Side-chain choices in a minibinder against a RelE/ParE family toxin

The binder covered a largely helical surface of a type II toxin-antitoxin system RelE/ParE family toxin from Rhodobacterales. On this surface, arginines, glutamates and histidines lay among nonpolar side chains, and the 84-residue binder rested against them mainly through its first and fourth helices.

Target sequence: MQVLAHPLLRRDIEGLAEHVHAVSGSADAARRRLREVHDLIEQVIENPSLGTSVGEALPGWRVRHGGRGRRITLVFRHDAEADEIHLALVSFGGEDWANRSPGRTTHFPDR

Starting binder sequence: SKLEKARESFKDFKKHYKYFEKNSKHLEILEEIVERSKSPEELKEKLEEFGEALYEEKKRRGASDESLELALFFIKFLLLILKE

Co-folded model of the target and the binder:
Amino acid sequence: MQVLAHPLLRRDIEGLAEHVHAVSGSADAARRRLREVHDLIEQVIENPSLGTSVGEALPGWRVRHGGRGRRITLVFRHDAEADEIHLALVSFGGEDWANRSPGRTTHFPDR
Amino acid sequence: SKLEKARESFKDFKKHYKYFEKNSKHLEILEEIVERSKSPEELKEKLEEFGEALYEEKKRRGASDESLELALFFIKFLLLILKE
């Protein structure tokens, strides 16, 4: 299966780490959250049926929460025919991932 | 030790770049720095030097790419680990 990251996904993950460091004062806390982001992505790659539908406006797109307190959110889509998984965004805490999702469904790299 | 913590942190970070960039010379150089530095002080110095070189590369090119930005982020974060 191919994993395709949205061009802005790196910035989401970096922003998550920077935020956790800023509020906690701990690079170790941020590192642990980054590990949780990785684990959530791997869970979804291994089982793309996890999570729930984002909504009818975005057919095929799913959302899965993870990490301690389920504070990490991953929005993704599995294209079973192409054998691809598209990783659209990562959010943390109370971020409005639902409002961010429509802007992340396009501009994935060519397969 | 701080050196061991930095090395473990870099290994954790490597897991992320497989989603973004499979063959990155910036990350290969960074890995060499992390694995071959013999003290936290040497590692800090080399990370700062490489970070400056990457920033100058970004300026010279007038552009950036995923590999360069990821390496800069890892350098920043490793320096935080060494400081704390």

All structures and binding effects described here were computed, and none was measured in a laboratory. At each step, a script introduced mutations into the reference, meaning the best design up to that point. Residues belong to the binder unless marked as the target's.

1. D12E+F20I was predicted to bind more tightly than the starting design and became the reference. On helix 1, the longer E12 kept the salt bridges to target R31 and R35. I20 touched only target R10, whereas the phenylalanine had also reached A5, L9 and I13. Elsewhere, Y17 met target I13 and K22 paired with target D110, while I81 left target A27. Helix 1 may have settled differently, but neither mutation could be credited alone.

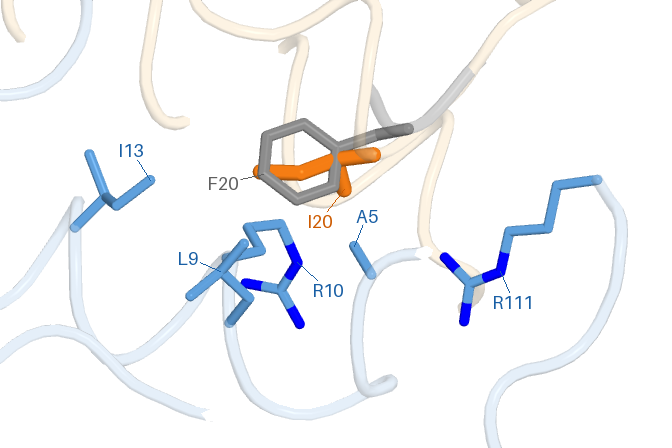
F20I near target A5, L9, R10, I13 and R111, with the old side chain gray, the new one orange and target residues blue. Only one of the repeated predictions is pictured each time, with dashes for its possible hydrogen bonds; only those that persist from model to model count as bonds in the text.

2. With E12K+E69I, predicted binding was greatly reduced. The complex could not be modelled reliably, so its new contacts were unknown. E12 had paired with target R31 and R35, and E69, on helix 4, had lain against target R10. Removing both acids and bringing a lysine toward the arginines probably spoiled the charge match.

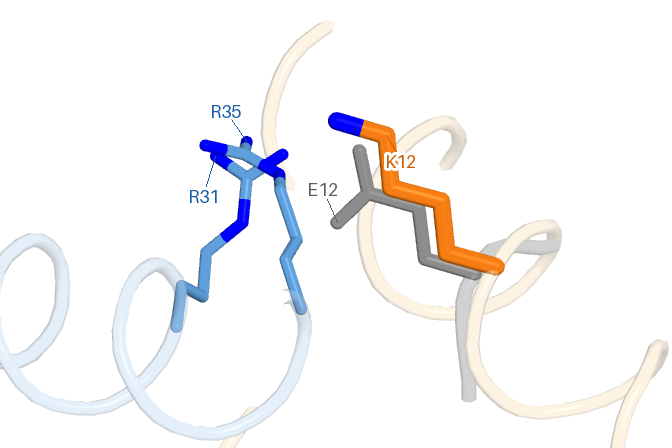
E12K overlaid on the reference pose, beside target R31 and R35.

3. E69D+F73W+L80F was expected to hurt badly. The shorter D69 only grazed target R10. W73 kept the contacts with target E14 and A17 and added a hydrogen bond to E18, while F80 stayed against target H21. Weaker contact with R10 may have mattered, but the contacts did not explain so large a decline.

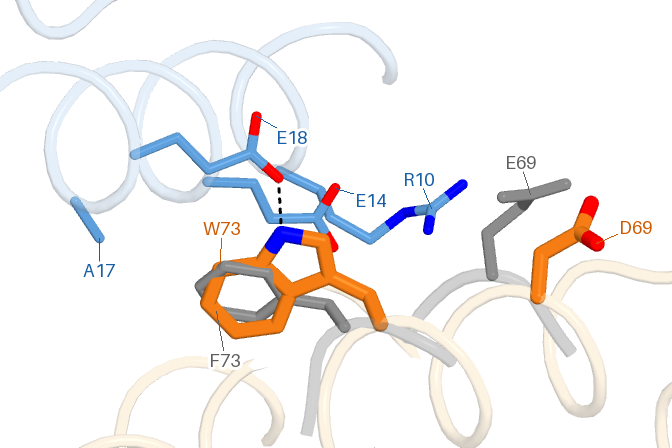
F73W and E69D with target R10, E14, A17 and E18.

4. E69R+E84R was predicted to bind far more weakly, and its placement on the target was uncertain. E69 had touched target R10, so an arginine there could have been repelled. E84, at the binder's C-terminus, had only brushed target D28 in the reference, making its share harder to judge.

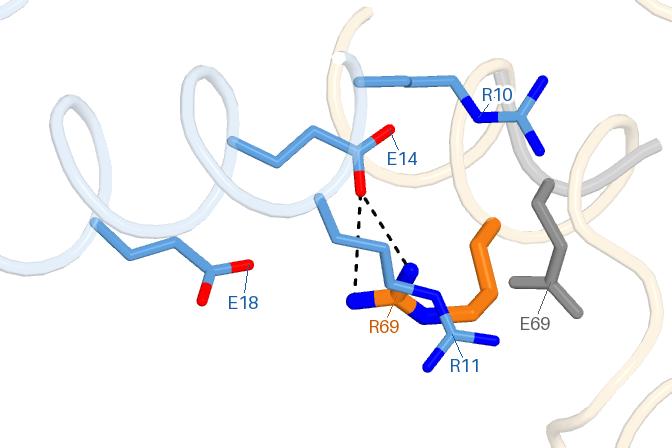
E69R among target R10, R11, E14 and E18.

5. For K76Y+L80I, predicted binding fell sharply, and no dependable arrangement emerged. Tyrosine could not reproduce the salt bridge from K76 to target E18, a plausible cost. Isoleucine, which branches close to the backbone, may also have fitted differently where L80 had met target H21.

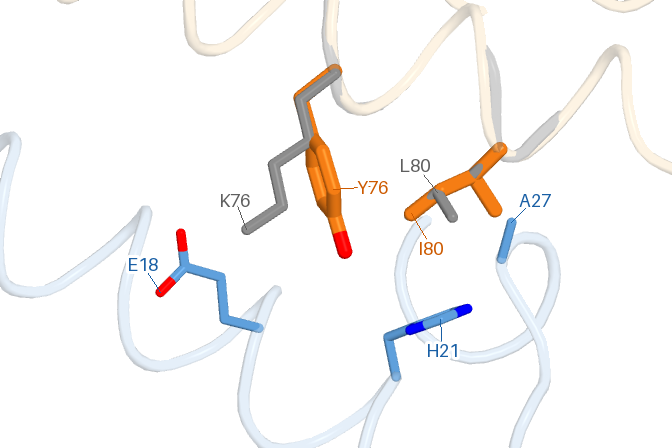
K76Y and L80I superimposed on the reference pose, near target E18, H21 and A27.

6. S67A+F77M+I81T was predicted to bind much more weakly. F77 had nestled against target A27, A30 and R31, whereas M77 made only glancing contact with target A17, A30 and L34. Position 67 had no steady target contact and position 81 remained marginal. The likeliest cause was therefore the loss of a broad, rigid ring beside the target's small alanines.

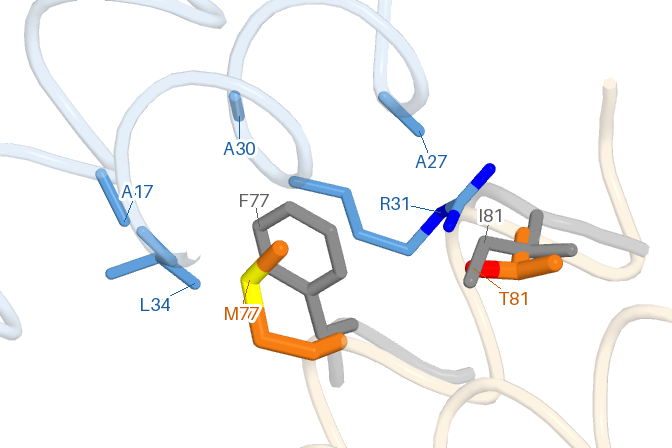
F77M and I81T with target A17, A27, A30, R31 and L34.

7. K76L+F77I greatly reduced predicted binding and left the binder's position unresolved. The pair removed both the charge that had met target E18 and the ring that had covered target A27, A30 and R31. Either loss could have been responsible.

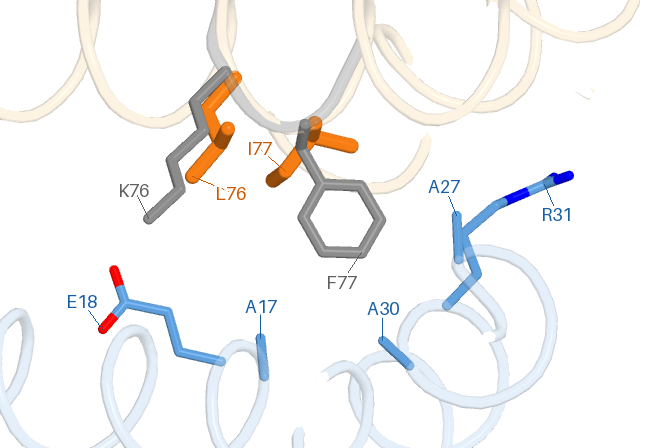
F77I and K76L placed on the reference pose, with target A17, E18, A27, A30 and R31.

8. E12Y+F73R was expected to hurt severely, and it gave no trustworthy model of the complex. Tyrosine lacked the charge with which E12 had engaged target R31 and R35. Arginine might have seemed a match for target E14, but it replaced a ring that had also covered target A17.

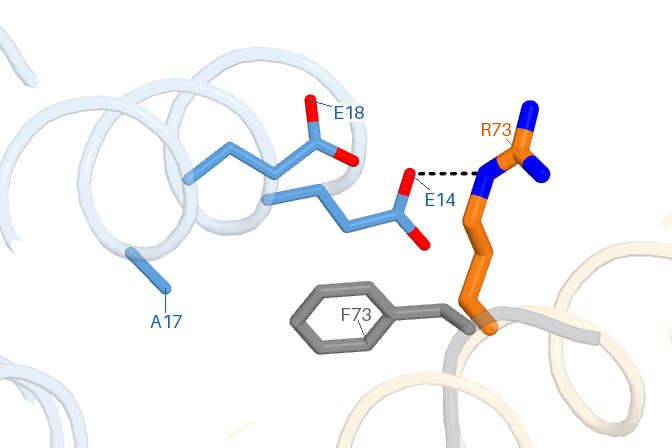
F73R beside target E14, A17 and E18.

9. K15R+K76R left predicted binding essentially unchanged, and the reference was retained. R76 preserved the salt bridge to target E18, suggesting that either positive side chain could serve. R15 had less contact with target H38 than the lysine had, at no evident net cost.

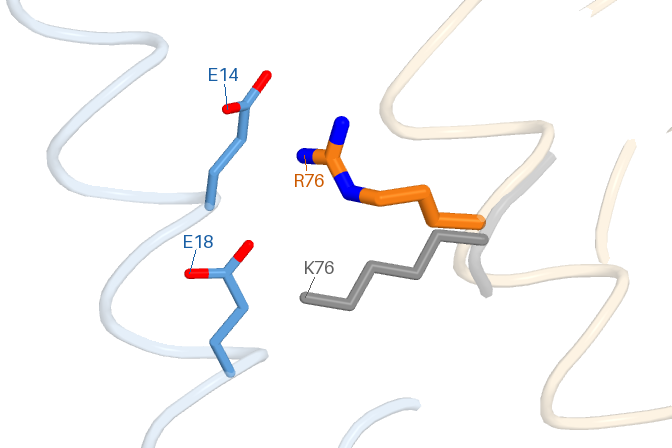
K76R with target E14 and E18.

10. E12D+E45K+L80N was predicted to bind more weakly. D12 paired with target R35 but no longer with R31, and S9 also lost hold of that arginine. N80 still touched target H21, and position 45 made no steady target contact. Glutamate's extra reach may have helped, although aspartate had bridged both arginines in the starting design, so length was not the whole explanation.

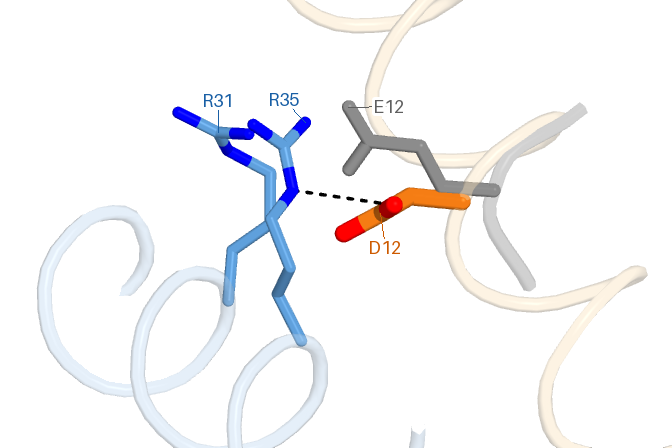
E12D next to target R31 and R35.

11. Predicted binding was greatly reduced by E66K+E69K+F77L, for which no reliable complex was obtained. E66 had formed a salt bridge with target R10 and touched target R111, and E69 had also adjoined R10. Two lysines there probably introduced repulsion, while the simultaneous loss of the F77 ring offered another possible cause.

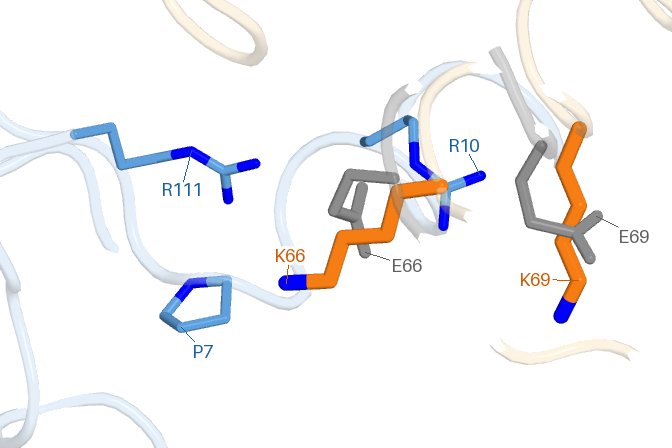
E66K and E69K near target P7, R10 and R111.

12. S9T+F77I+E84L was predicted to bind far more weakly, with the binding geometry left in doubt. S9 had hydrogen-bonded to target R31, F77 had leaned on the same arginine, and E84 had been peripheral. The recurring decline whenever F77 was replaced pointed to its ring, though that change was never tested alone.

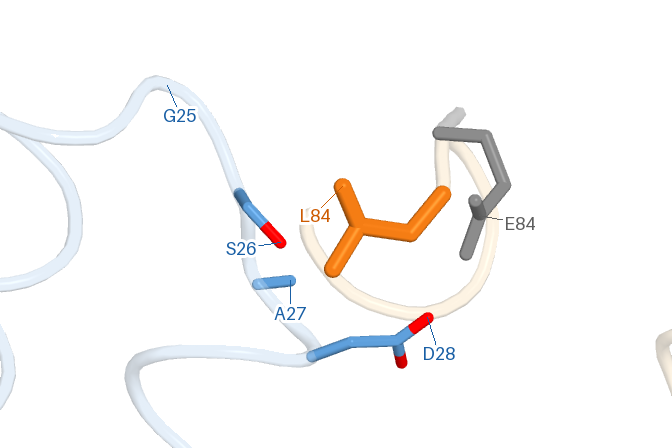
E84L overlaid on the reference pose, by target G25, S26, A27 and D28.

13. S9A+I75V improved predicted binding, and both mutations were carried forward. A9 stayed against target R31 without serine's hydrogen bond, so that bond appeared dispensable. E12 gained close contact with target R35, while K15 left target H38. Position 75 had no steady target contact before or after. Alanine's preference for helices may have helped, but the contacts offered no clear explanation.

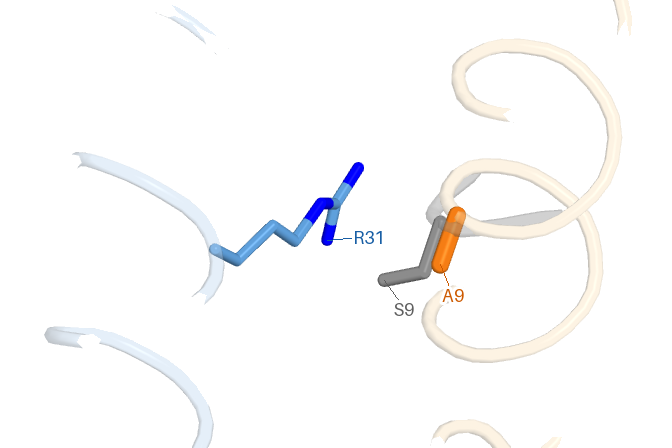
S9A beside target R31.

14. H16L+L70A+L80W was predicted to bind more tightly and became the new reference. H16 had touched target R35 and H38, whereas L16 lay against L34 and H38, giving the target's leucine a nonpolar partner. The broad W80 ring extended from target H21 to E18, while A70 largely withdrew from target R10. Y17 exchanged contact with target I13 for a hydrogen bond to E14, and Y19 gained contact with target H38. Better fit at 16 and 80 was a reasonable, though unisolated, explanation.

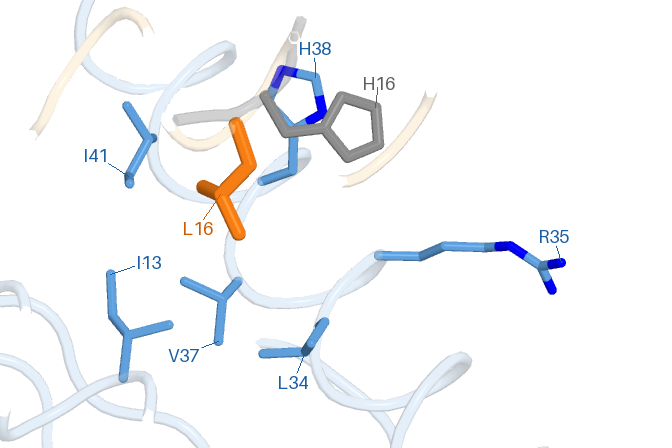
H16L among target I13, L34, R35, V37, H38 and I41.

15. With L16F+W80Y, predicted binding was reduced. F16 reached target I13 and V37 in addition to L34 and H38, but Y19 lost close contact with target H38 and E42, and I20 with target I13. Y80 kept target H21 and met E18 through a hydrogen bond instead of ring contact. The bulkier F16 may have gained its contacts at its neighbours' expense.

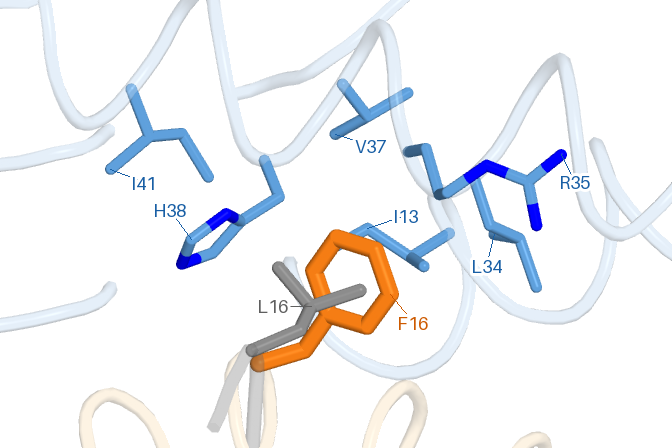
L16F with target I13, L34, R35, V37, H38 and I41.

16. E12K+L16A+E21D was expected to hurt greatly. K12 lost the salt bridges to target R31 and R35 and rested on H38 instead. A16 gave up target L34 and scarcely reached H38, while Y19 and I20 again lost contacts. Position 21 still only skimmed target R111. Charge reversal and an underfilled nonpolar site probably both contributed.

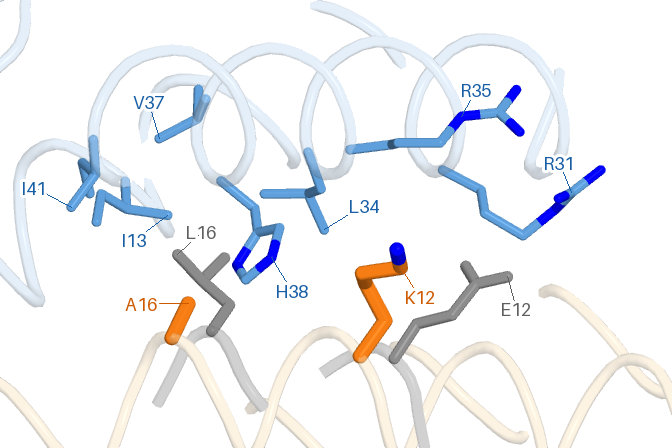
L16A and E12K near target I13, R31, L34, R35, V37, H38 and I41.

17. For F13L+Y17L+A70M, predicted binding was about the same, so the mutations were not kept. L13 lost target R31 and only brushed L34, and L17 lacked tyrosine's hydrogen bond to target E14. However, M70 restored contact with target R10, and K18 gained a salt bridge to target E42. Gains and losses may have cancelled.

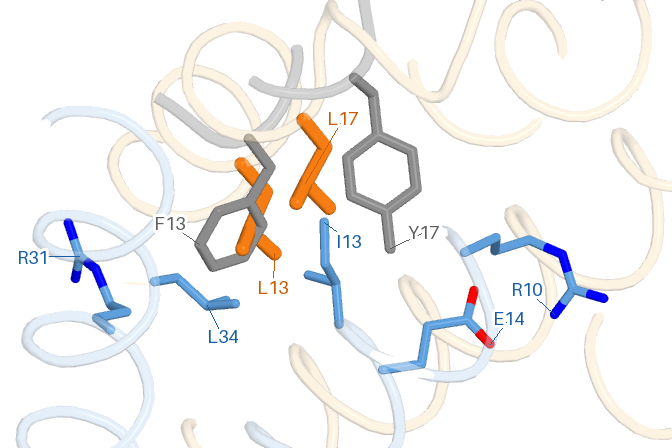
Y17L and F13L with target R10, I13, E14, R31 and L34.

The best design was the reference from step 14, carrying S9A+D12E+H16L+F20I+L70A+I75V+L80W. It was predicted to bind far more tightly than the starting design, and its interface was modelled with confidence.

Final binder sequence: SKLEKAREAFKEFKKLYKYIEKNSKHLEILEEIVERSKSPEELKEKLEEFGEALYEEKKRRGASDESLEAALFFVKFLLWILKE

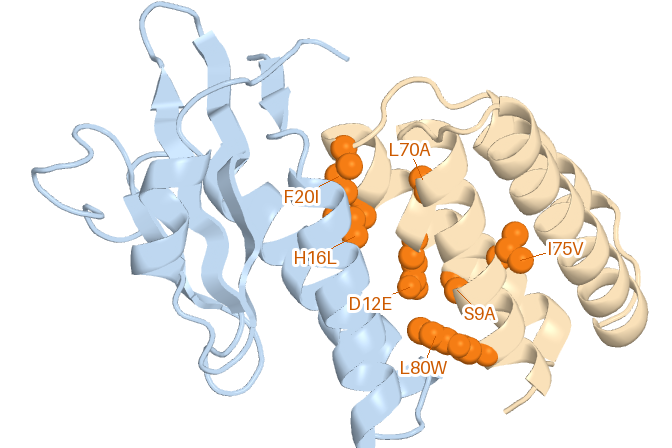
The whole final complex, with the target pale blue, the binder pale orange and side chains that differ from the start as orange spheres.

Because mutations came in groups, the preferences of single positions remained inferences. For charge pairing, the predictions favored glutamate at 12 facing target R31 and R35, glutamates at 66 and 69 beside target R10, and lysine or arginine at 76 facing target E18. K5 and K22 supplied further salt bridges to target D28 and D110.

For shape, they favored phenylalanine at 73 over target A17 and at 77 over target A27 and A30, a medium-sized leucine at 16 against target L34 and H38, and tryptophan at 80 across target E18 and H21. A small alanine suited position 9 beside target R31, and isoleucine suited 20 beside target R10 and I13. Y19, never varied, spanned target V3, H38, I41, E42 and I45.

The changes to avoid, according to the predictions, were positive charges at 12, 66 or 69, an uncharged residue at 76, loss of the ring at 77, and a much smaller or bulkier side chain at 16.